Target, a putative Se/S carrier protein-like domain from Anaerocolumna: MDYYLITFSSTHAAMAAQKFLKDKIHFYVMPTLREISNSCGISLKINDSAYEEIMEAIKDFPINHGMYKIYLITPSEIKVMN

Starting design, a 65-residue minibinder: QSSDAALFYRDPLAFAEYMLRQVEEYLREEFPGEDLSEDELELRAQFYRAEEYYKNQVRYYRELQ

A model of the two together, with the target as the first chain:
């Protein structure tokens, strides 16, 4: 059904984020959807967490928050959440 | 229609097959041997997990058809 995708402006940001998040929320690495531009090719697919849980998990991640975006993926749209 | 995001909803088997191919290609092209840093090894492990996930998704959707 609906899911969240976290995208990153660089591979280093993606590597750091997966390491930071792996014991906080459940995700799978996913190739970045082609319609998402200005992103490295590595994204995190999150099916099992609400947006608020994702925000809580990532709030202390020590990176400029302009280095990542969180998308809600639905049948009808790709919505930027942050 | 031409959106990758829409493909999952329109044809989830085709989406899973596409994602699996992309993951396998990444593992093949970005796998530089035994000189990987710890962060690179962890990322590769995540891609192996993703490979298994999409293989299971392909199997699941093939059985639904």
């Amino acid at each position: 059904m609906d899911y969240y995708l976290i995208t990153f402006s660089s591979t280093h940001a993606a590597m750091a984020a997966q390491k930071f998040l792996k014991d906080k929320i459940h995700f799978y690495v996913m190739p970045t959807l082609r319609e998402i531009s200005n992103s490295c090719g590595i994204s995190l697919k999150i099916n099992d967490s609400a947006y608020e849980e994702i925000m809580e998990a990532i709030k202390d991640f020590p990176i400029n928050h302009g280095m990542y975006k969180i998308y809600l993926i639905t049948p009808s749209e790709i919505k930027v959440m942050n | 229609q031409s959106s990758d995001a829409a493909l999952f909803y329109r044809d989830p088997l085709a989406f899973a097959e596409y994602m699996l191919r992309q993951v396998e290609e990444y593992l093949r092209e970005e796998f530089p041997g035994e000189d990987l840093s710890e962060d690179e090894l962890e990322l590769r492990a995540q891609f192996y997990r993703a490979e298994e996930y999409y293989k299971n998704q392909v199997r699941y959707y093939r059985e639904l058809q």

The target site spans a helix bearing Met15, Gln18, Lys19 and Lys22, a stretch from Phe27 to Glu35, and nearby Met1, Ile42 and Lys45. The binder meets it with an N-terminal loop and two helices. All structures and binding effects here are computed, not measured. Each mutant is compared with the incumbent, the best design so far.

## Mutant 1

Binder loop residue Tyr9 packs on target Met1, Thr74 and Pro75 and hydrogen-bonds to the backbone of Met1 and Ile73. With Tyr9 to Asp, is predicted binding stronger or weaker?

Result: Much weaker, with no reliable pose. Aspartate probably lacks the reach and ring surface for these contacts.

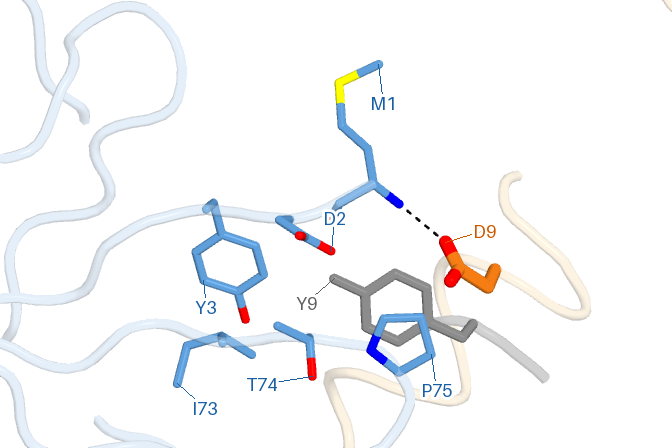
Tyr9 to Asp near target Met1 and Pro75, with the old side chain gray, the new one orange and target residues blue. Only one of the repeated predictions is pictured each time, with dashes for its possible hydrogen bonds; the text counts only contacts that most of the models share.

## Mutant 2

On the binder's second helix, Leu43 touches target Met15, and Phe47 touches target Val29 and Ile42. What is the likely effect of changing both to Ala?

Result: A large predicted loss, and no convincing placement. The pair probably strips away hydrophobic packing, though their shares cannot be separated.

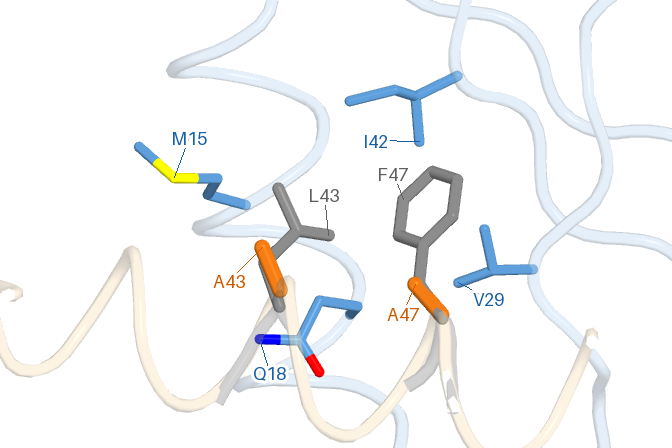
Leu43 to Ala and Phe47 to Ala, overlaid near target Met15, Val29 and Ile42.

## Mutant 3

Binder Phe8 grazes target Met1 and Tyr3, while Leu43 rests on Met15. Is a colleague right to expect poorer binding from Phe8 to Val with Leu43 to Pro?

Result: Yes, it is predicted to be far poorer, with no dependable pose. Proline may distort the helix, but valine could also contribute.

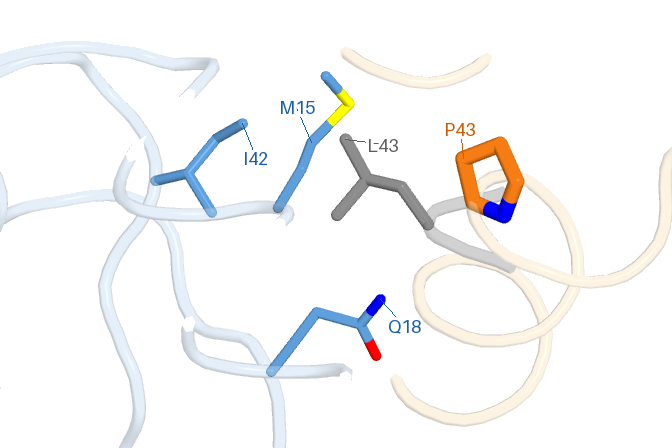
Leu43 to Pro, overlaid near target Met15, Gln18 and Ile42.

## Mutant 4

Binder Glu40 only brushes target Met15, which neighboring Leu43 packs against. Do Glu40 to Tyr and Leu43 to Gln strengthen or weaken modelled binding?

Result: They weaken it greatly, leaving the pose uncertain. Polar glutamine may suit this greasy patch poorly, or tyrosine may crowd it.

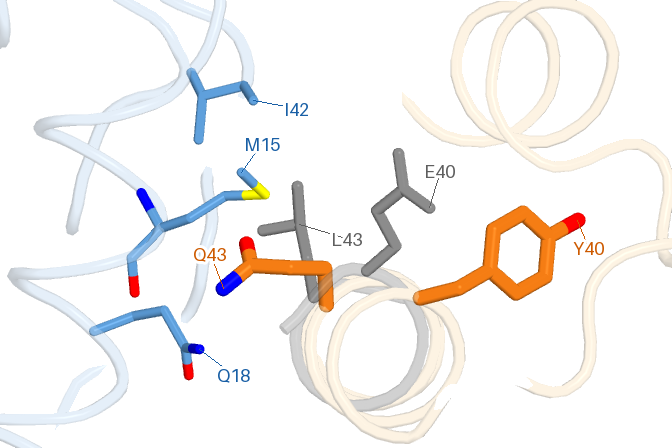
Glu40 to Tyr and Leu43 to Gln, overlaid near target Met15, Gln18 and Ile42.

## Mutant 5

Binder Glu42, on the second helix, packs on target Lys19 and forms a salt bridge with Lys22. What is Glu42 to Arg likely to do?

Result: Predicted binding falls sharply, and no clear pose emerges. A positive charge facing these lysines probably turns attraction into repulsion.

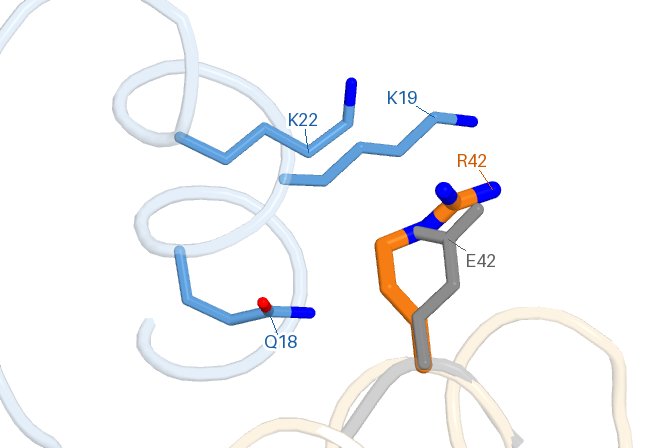
Glu42 to Arg beside target Gln18, Lys19 and Lys22.

## Mutant 6

Binder Phe8 lightly touches target Met1 and Tyr3, as Glu40 does Met15. Would Phe8 to Tyr with Glu40 to Ile bind more poorly, as a colleague suspects?

Result: No, predicted binding is comparable. Tyr8 packs on target Tyr3 and Ile40 on Met15, apparently for little net benefit.

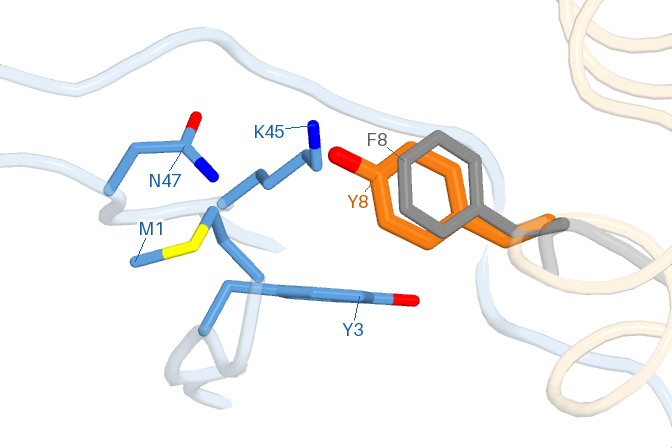
Phe8 to Tyr near target Met1 and Tyr3.

## Mutant 7

Binder Asp39, early in the second helix, forms a salt bridge with target Lys19. Is Asp39 to Val predicted to bind more strongly or more weakly?

Result: Far more weakly, without a trustworthy pose. Valine cannot pair with lysine, which may explain the drop.

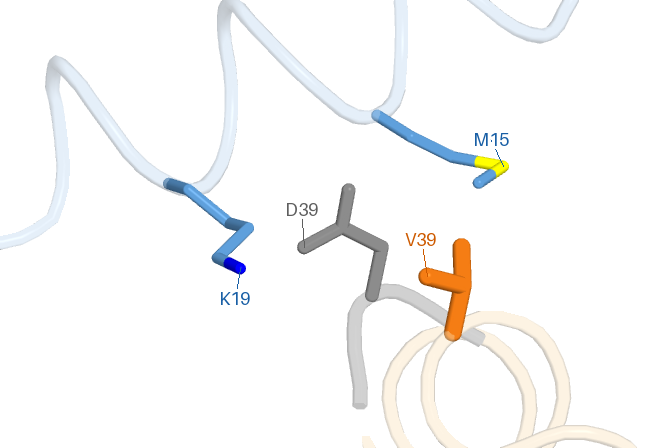
Asp39 to Val beside target Met15 and Lys19.

## Mutant 8

Binder loop residue Ser3 touches and hydrogen-bonds to target Glu35, while first-helix Phe15 packs on Leu33. What is the likely effect of changing both to Leu?

Result: A predicted loss. Neither leucine keeps a steady contact, and binder Asp4 loses its hold on target Arg34. Binder Tyr9 picks up target Leu33 and Phe47 picks up Pro31, apparently too little to compensate.

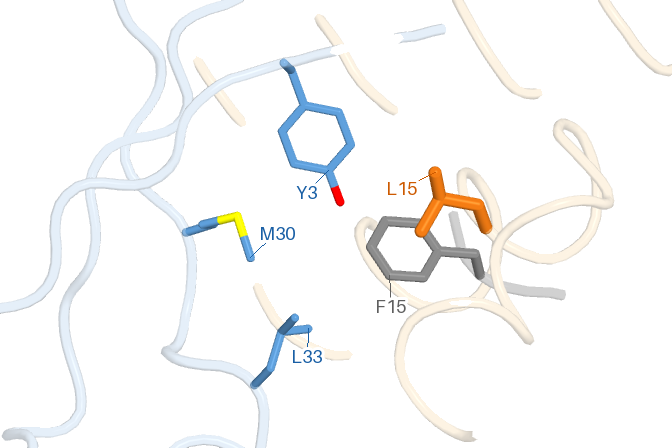
Phe15 to Leu near target Tyr3, Met30 and Leu33.

## Mutant 9

Binder Gln46, on the second helix, hydrogen-bonds to target Gln18 and packs on Phe27 and Val29. Is a colleague right that Gln46 to His should bind more poorly?

Result: Yes, much more poorly by prediction, with no well-defined pose. The rigid ring may fit less readily than a flexible chain.

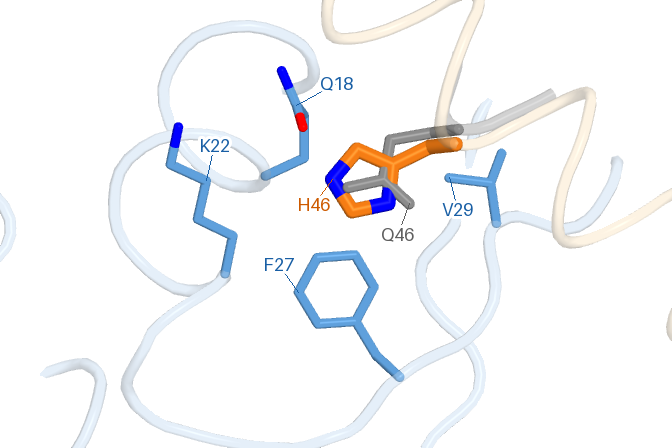
Gln46 to His near target Gln18, Phe27 and Val29.

## Mutant 10

Binder Glu42 lies against target Lys19 and pairs with Lys22. Does Glu42 to Lys make computed binding stronger or weaker?

Result: Much weaker, with no settled placement. As with arginine here, repulsion between like charges is the likely cause.

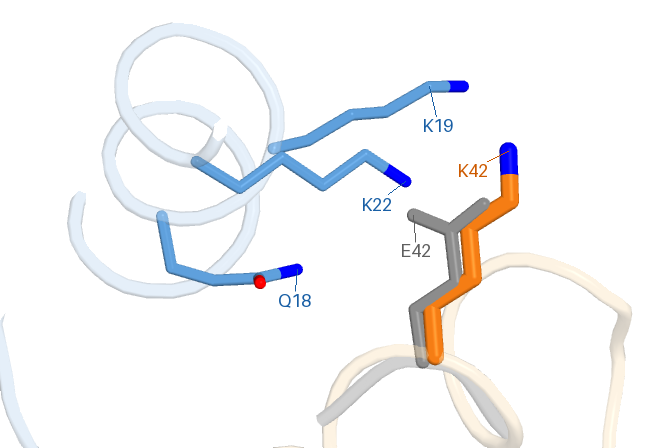
Glu42 to Lys, overlaid near target Gln18, Lys19 and Lys22.

## Mutant 11

Binder Tyr18, on the first helix, hydrogen-bonds to target Arg34. What effect is expected from Tyr18 to Leu?

Result: No real change in predicted binding. Leu18 makes no lasting contact, binder Asp4 loses its backbone bond and packing with target Arg34, and Phe15 leaves target Leu33. These contacts appear dispensable here.

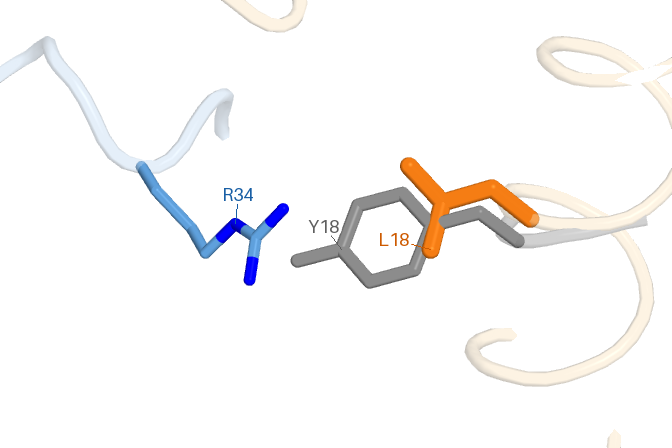
Tyr18 to Leu beside target Arg34.

## Mutant 12

Binder Tyr9 packs on target Met1, Thr74 and Pro75, with bonds to the nearby backbone. Second-helix Tyr53 packs on target Tyr28 and hydrogen-bonds to Lys45. Would Tyr9 to Trp with Tyr53 to Glu bind more poorly, as a colleague thinks?

Result: Yes, according to the prediction. Trp9 adds packing on target Tyr3 and Ile73 but drops the Ile73 backbone bond. Glu53 still touches target Tyr28 without bonding to Lys45, and binder Phe15 leaves target Leu33. The missing hydrogen bonds may matter, but neither replacement is isolated.

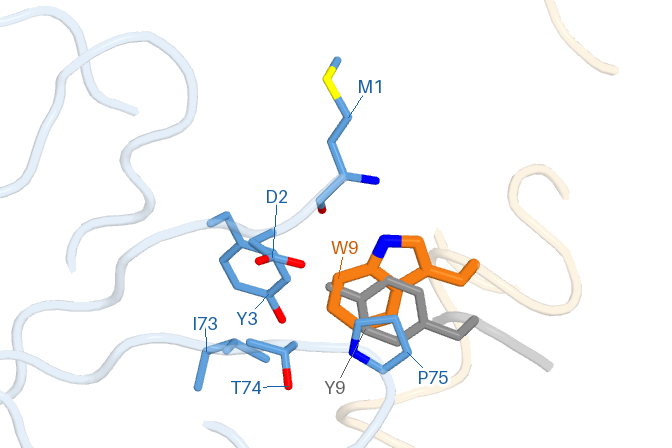
Tyr9 to Trp near target Met1, Tyr3, Ile73 and Pro75.

## Mutant 13

Binder Tyr18 has its hydrogen bond to target Arg34. Is predicted binding stronger or weaker with Tyr18 to His?

Result: Neither; about equal. Histidine, like leucine, holds no steady contact, again suggesting that this bond adds little.

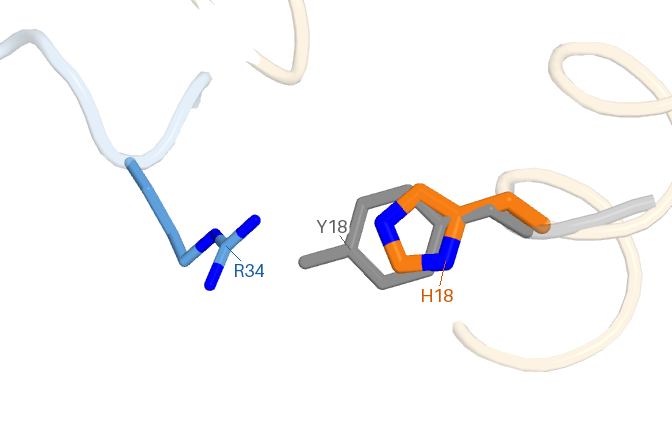
Tyr18 to His beside target Arg34.

## Mutant 14

Binder Leu43 packs on target Met15. What is the likely effect of Leu43 to Met?

Result: A predicted gain, making this the incumbent. Met43 reaches target Gln18 and Ile42 as well as Met15. Binder Glu40 now packs on target Met15, and Glu42 hydrogen-bonds to target Gln18. A longer, flexible hydrophobic chain probably fills this space better.

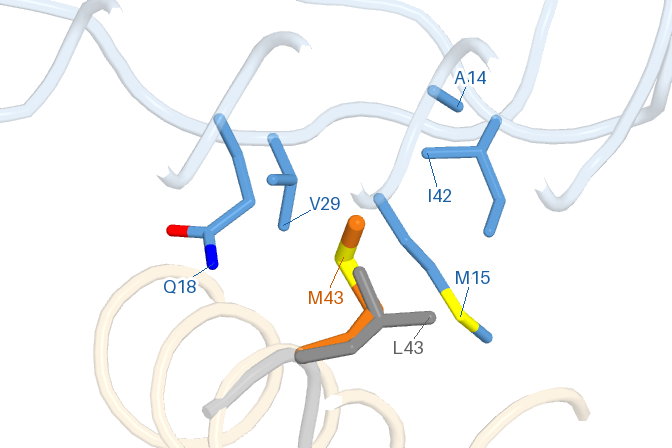
Leu43 to Met among target Met15, Gln18 and Ile42.

## Mutant 15

Binder loop residue Ala5 packs on target Ile78 and bonds through its backbone to Glu35. First-helix Tyr26 packs on target Ile42. Is a colleague right to expect poorer binding from Ala5 to Asp with Tyr26 to Ile?

Result: No, predicted binding is stronger, and both replacements join Met43 in the incumbent. Asp5 has no steady contact, while Ile26 touches target Pro31 and Ile42. The pose shifts: binder Phe31 gains packing on target Met15 and Ile42, and Tyr18 on target Arg34. Binder Asp4 loses its salt bridge to Arg34 but escapes the like charge of target Glu35, and Tyr9 loses its bond to target Met1. Better hydrophobic packing may explain the gain, though neither replacement can be credited alone.

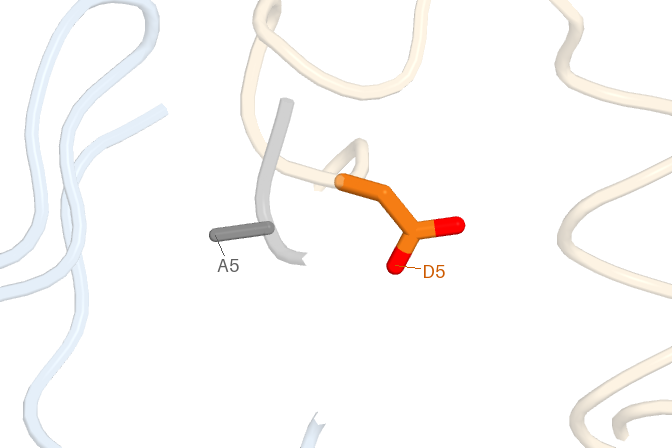
Ala5 to Asp with the binders superposed and no target residue close enough to draw.

## Mutant 16

In this incumbent, binder Ser3 has no steady target contact. Does Ser3 to Tyr strengthen or weaken predicted binding?

Result: It weakens it. The new tyrosine packs on target Lys45, so the contacts do not explain the loss.

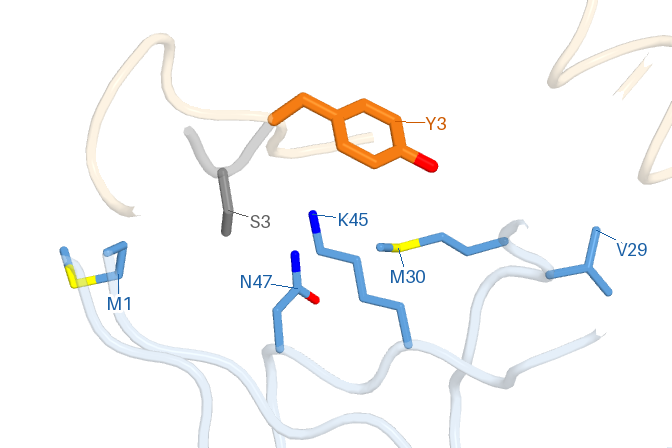
Ser3 to Tyr near target Met1, Met30 and Lys45.

## Mutant 17

Binder Gln46 now only packs on target Val29. What is Gln46 to Arg likely to do?

Result: Predicted binding improves, and the replacement is kept. Arg46 packs on target Gln18, Phe27 and Val29 and hydrogen-bonds to Gln18 and the Phe27 backbone. The backbones of binder Asp39 and Met43 also bond to target Gln18, and Asp4 bonds to the target Met1 backbone. Arginine's length and flexibility probably allow contacts that glutamine here, or histidine earlier, cannot make.

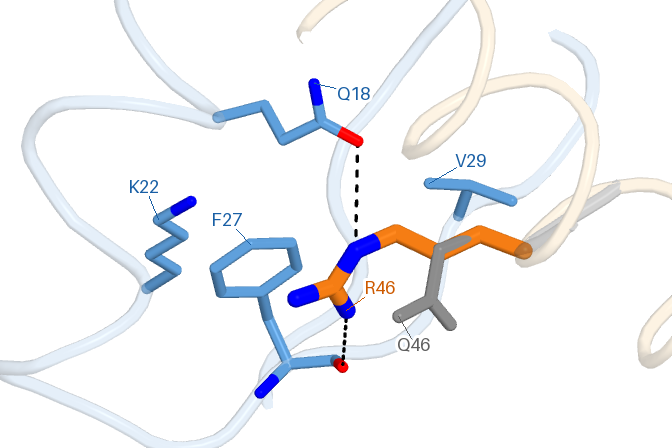
Gln46 to Arg near target Gln18, Phe27 and Val29.

## What the predictions favor

The best design carries Ala5 to Asp, Tyr26 to Ile, Leu43 to Met and Gln46 to Arg. Its modelled interface is confident, and it is predicted to bind far better than the start.

Final sequence: QSSDDALFYRDPLAFAEYMLRQVEEILREEFPGEDLSEDELEMRARFYRAEEYYKNQVRYYRELQ

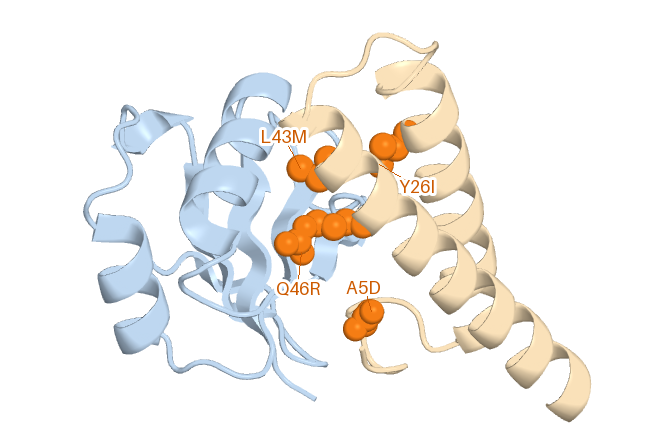
The final complex, with the target pale blue, the binder pale orange and changed side chains as orange spheres.

The predictions favor hydrophobic coverage of target Met15, Val29, Met30, Pro31 and Ile42, supplied by binder Met19, Val23, Ile26, Phe31, Met43 and Phe47. Binder position 43 does best with flexible methionine; every mutant with alanine, proline or glutamine there fares badly, though always alongside another replacement. Position 46 favors a long hydrogen-bond donor that reaches target Gln18 and the Phe27 backbone.

Acidic residues are favored at binder 39 and 42, near target Lys19 and Lys22, although their original salt bridges are absent from the final model. The binder's loop ends up rearranged, with Asp5 pairing with target Lys45 and Tyr9 bonding to Arg34. Binder position 18 tolerates substitution, at least in the starting pose.

On these predictions, avoid a positive charge at binder 42, valine at 39, histidine at 46, aspartate at 9 and tyrosine at 3.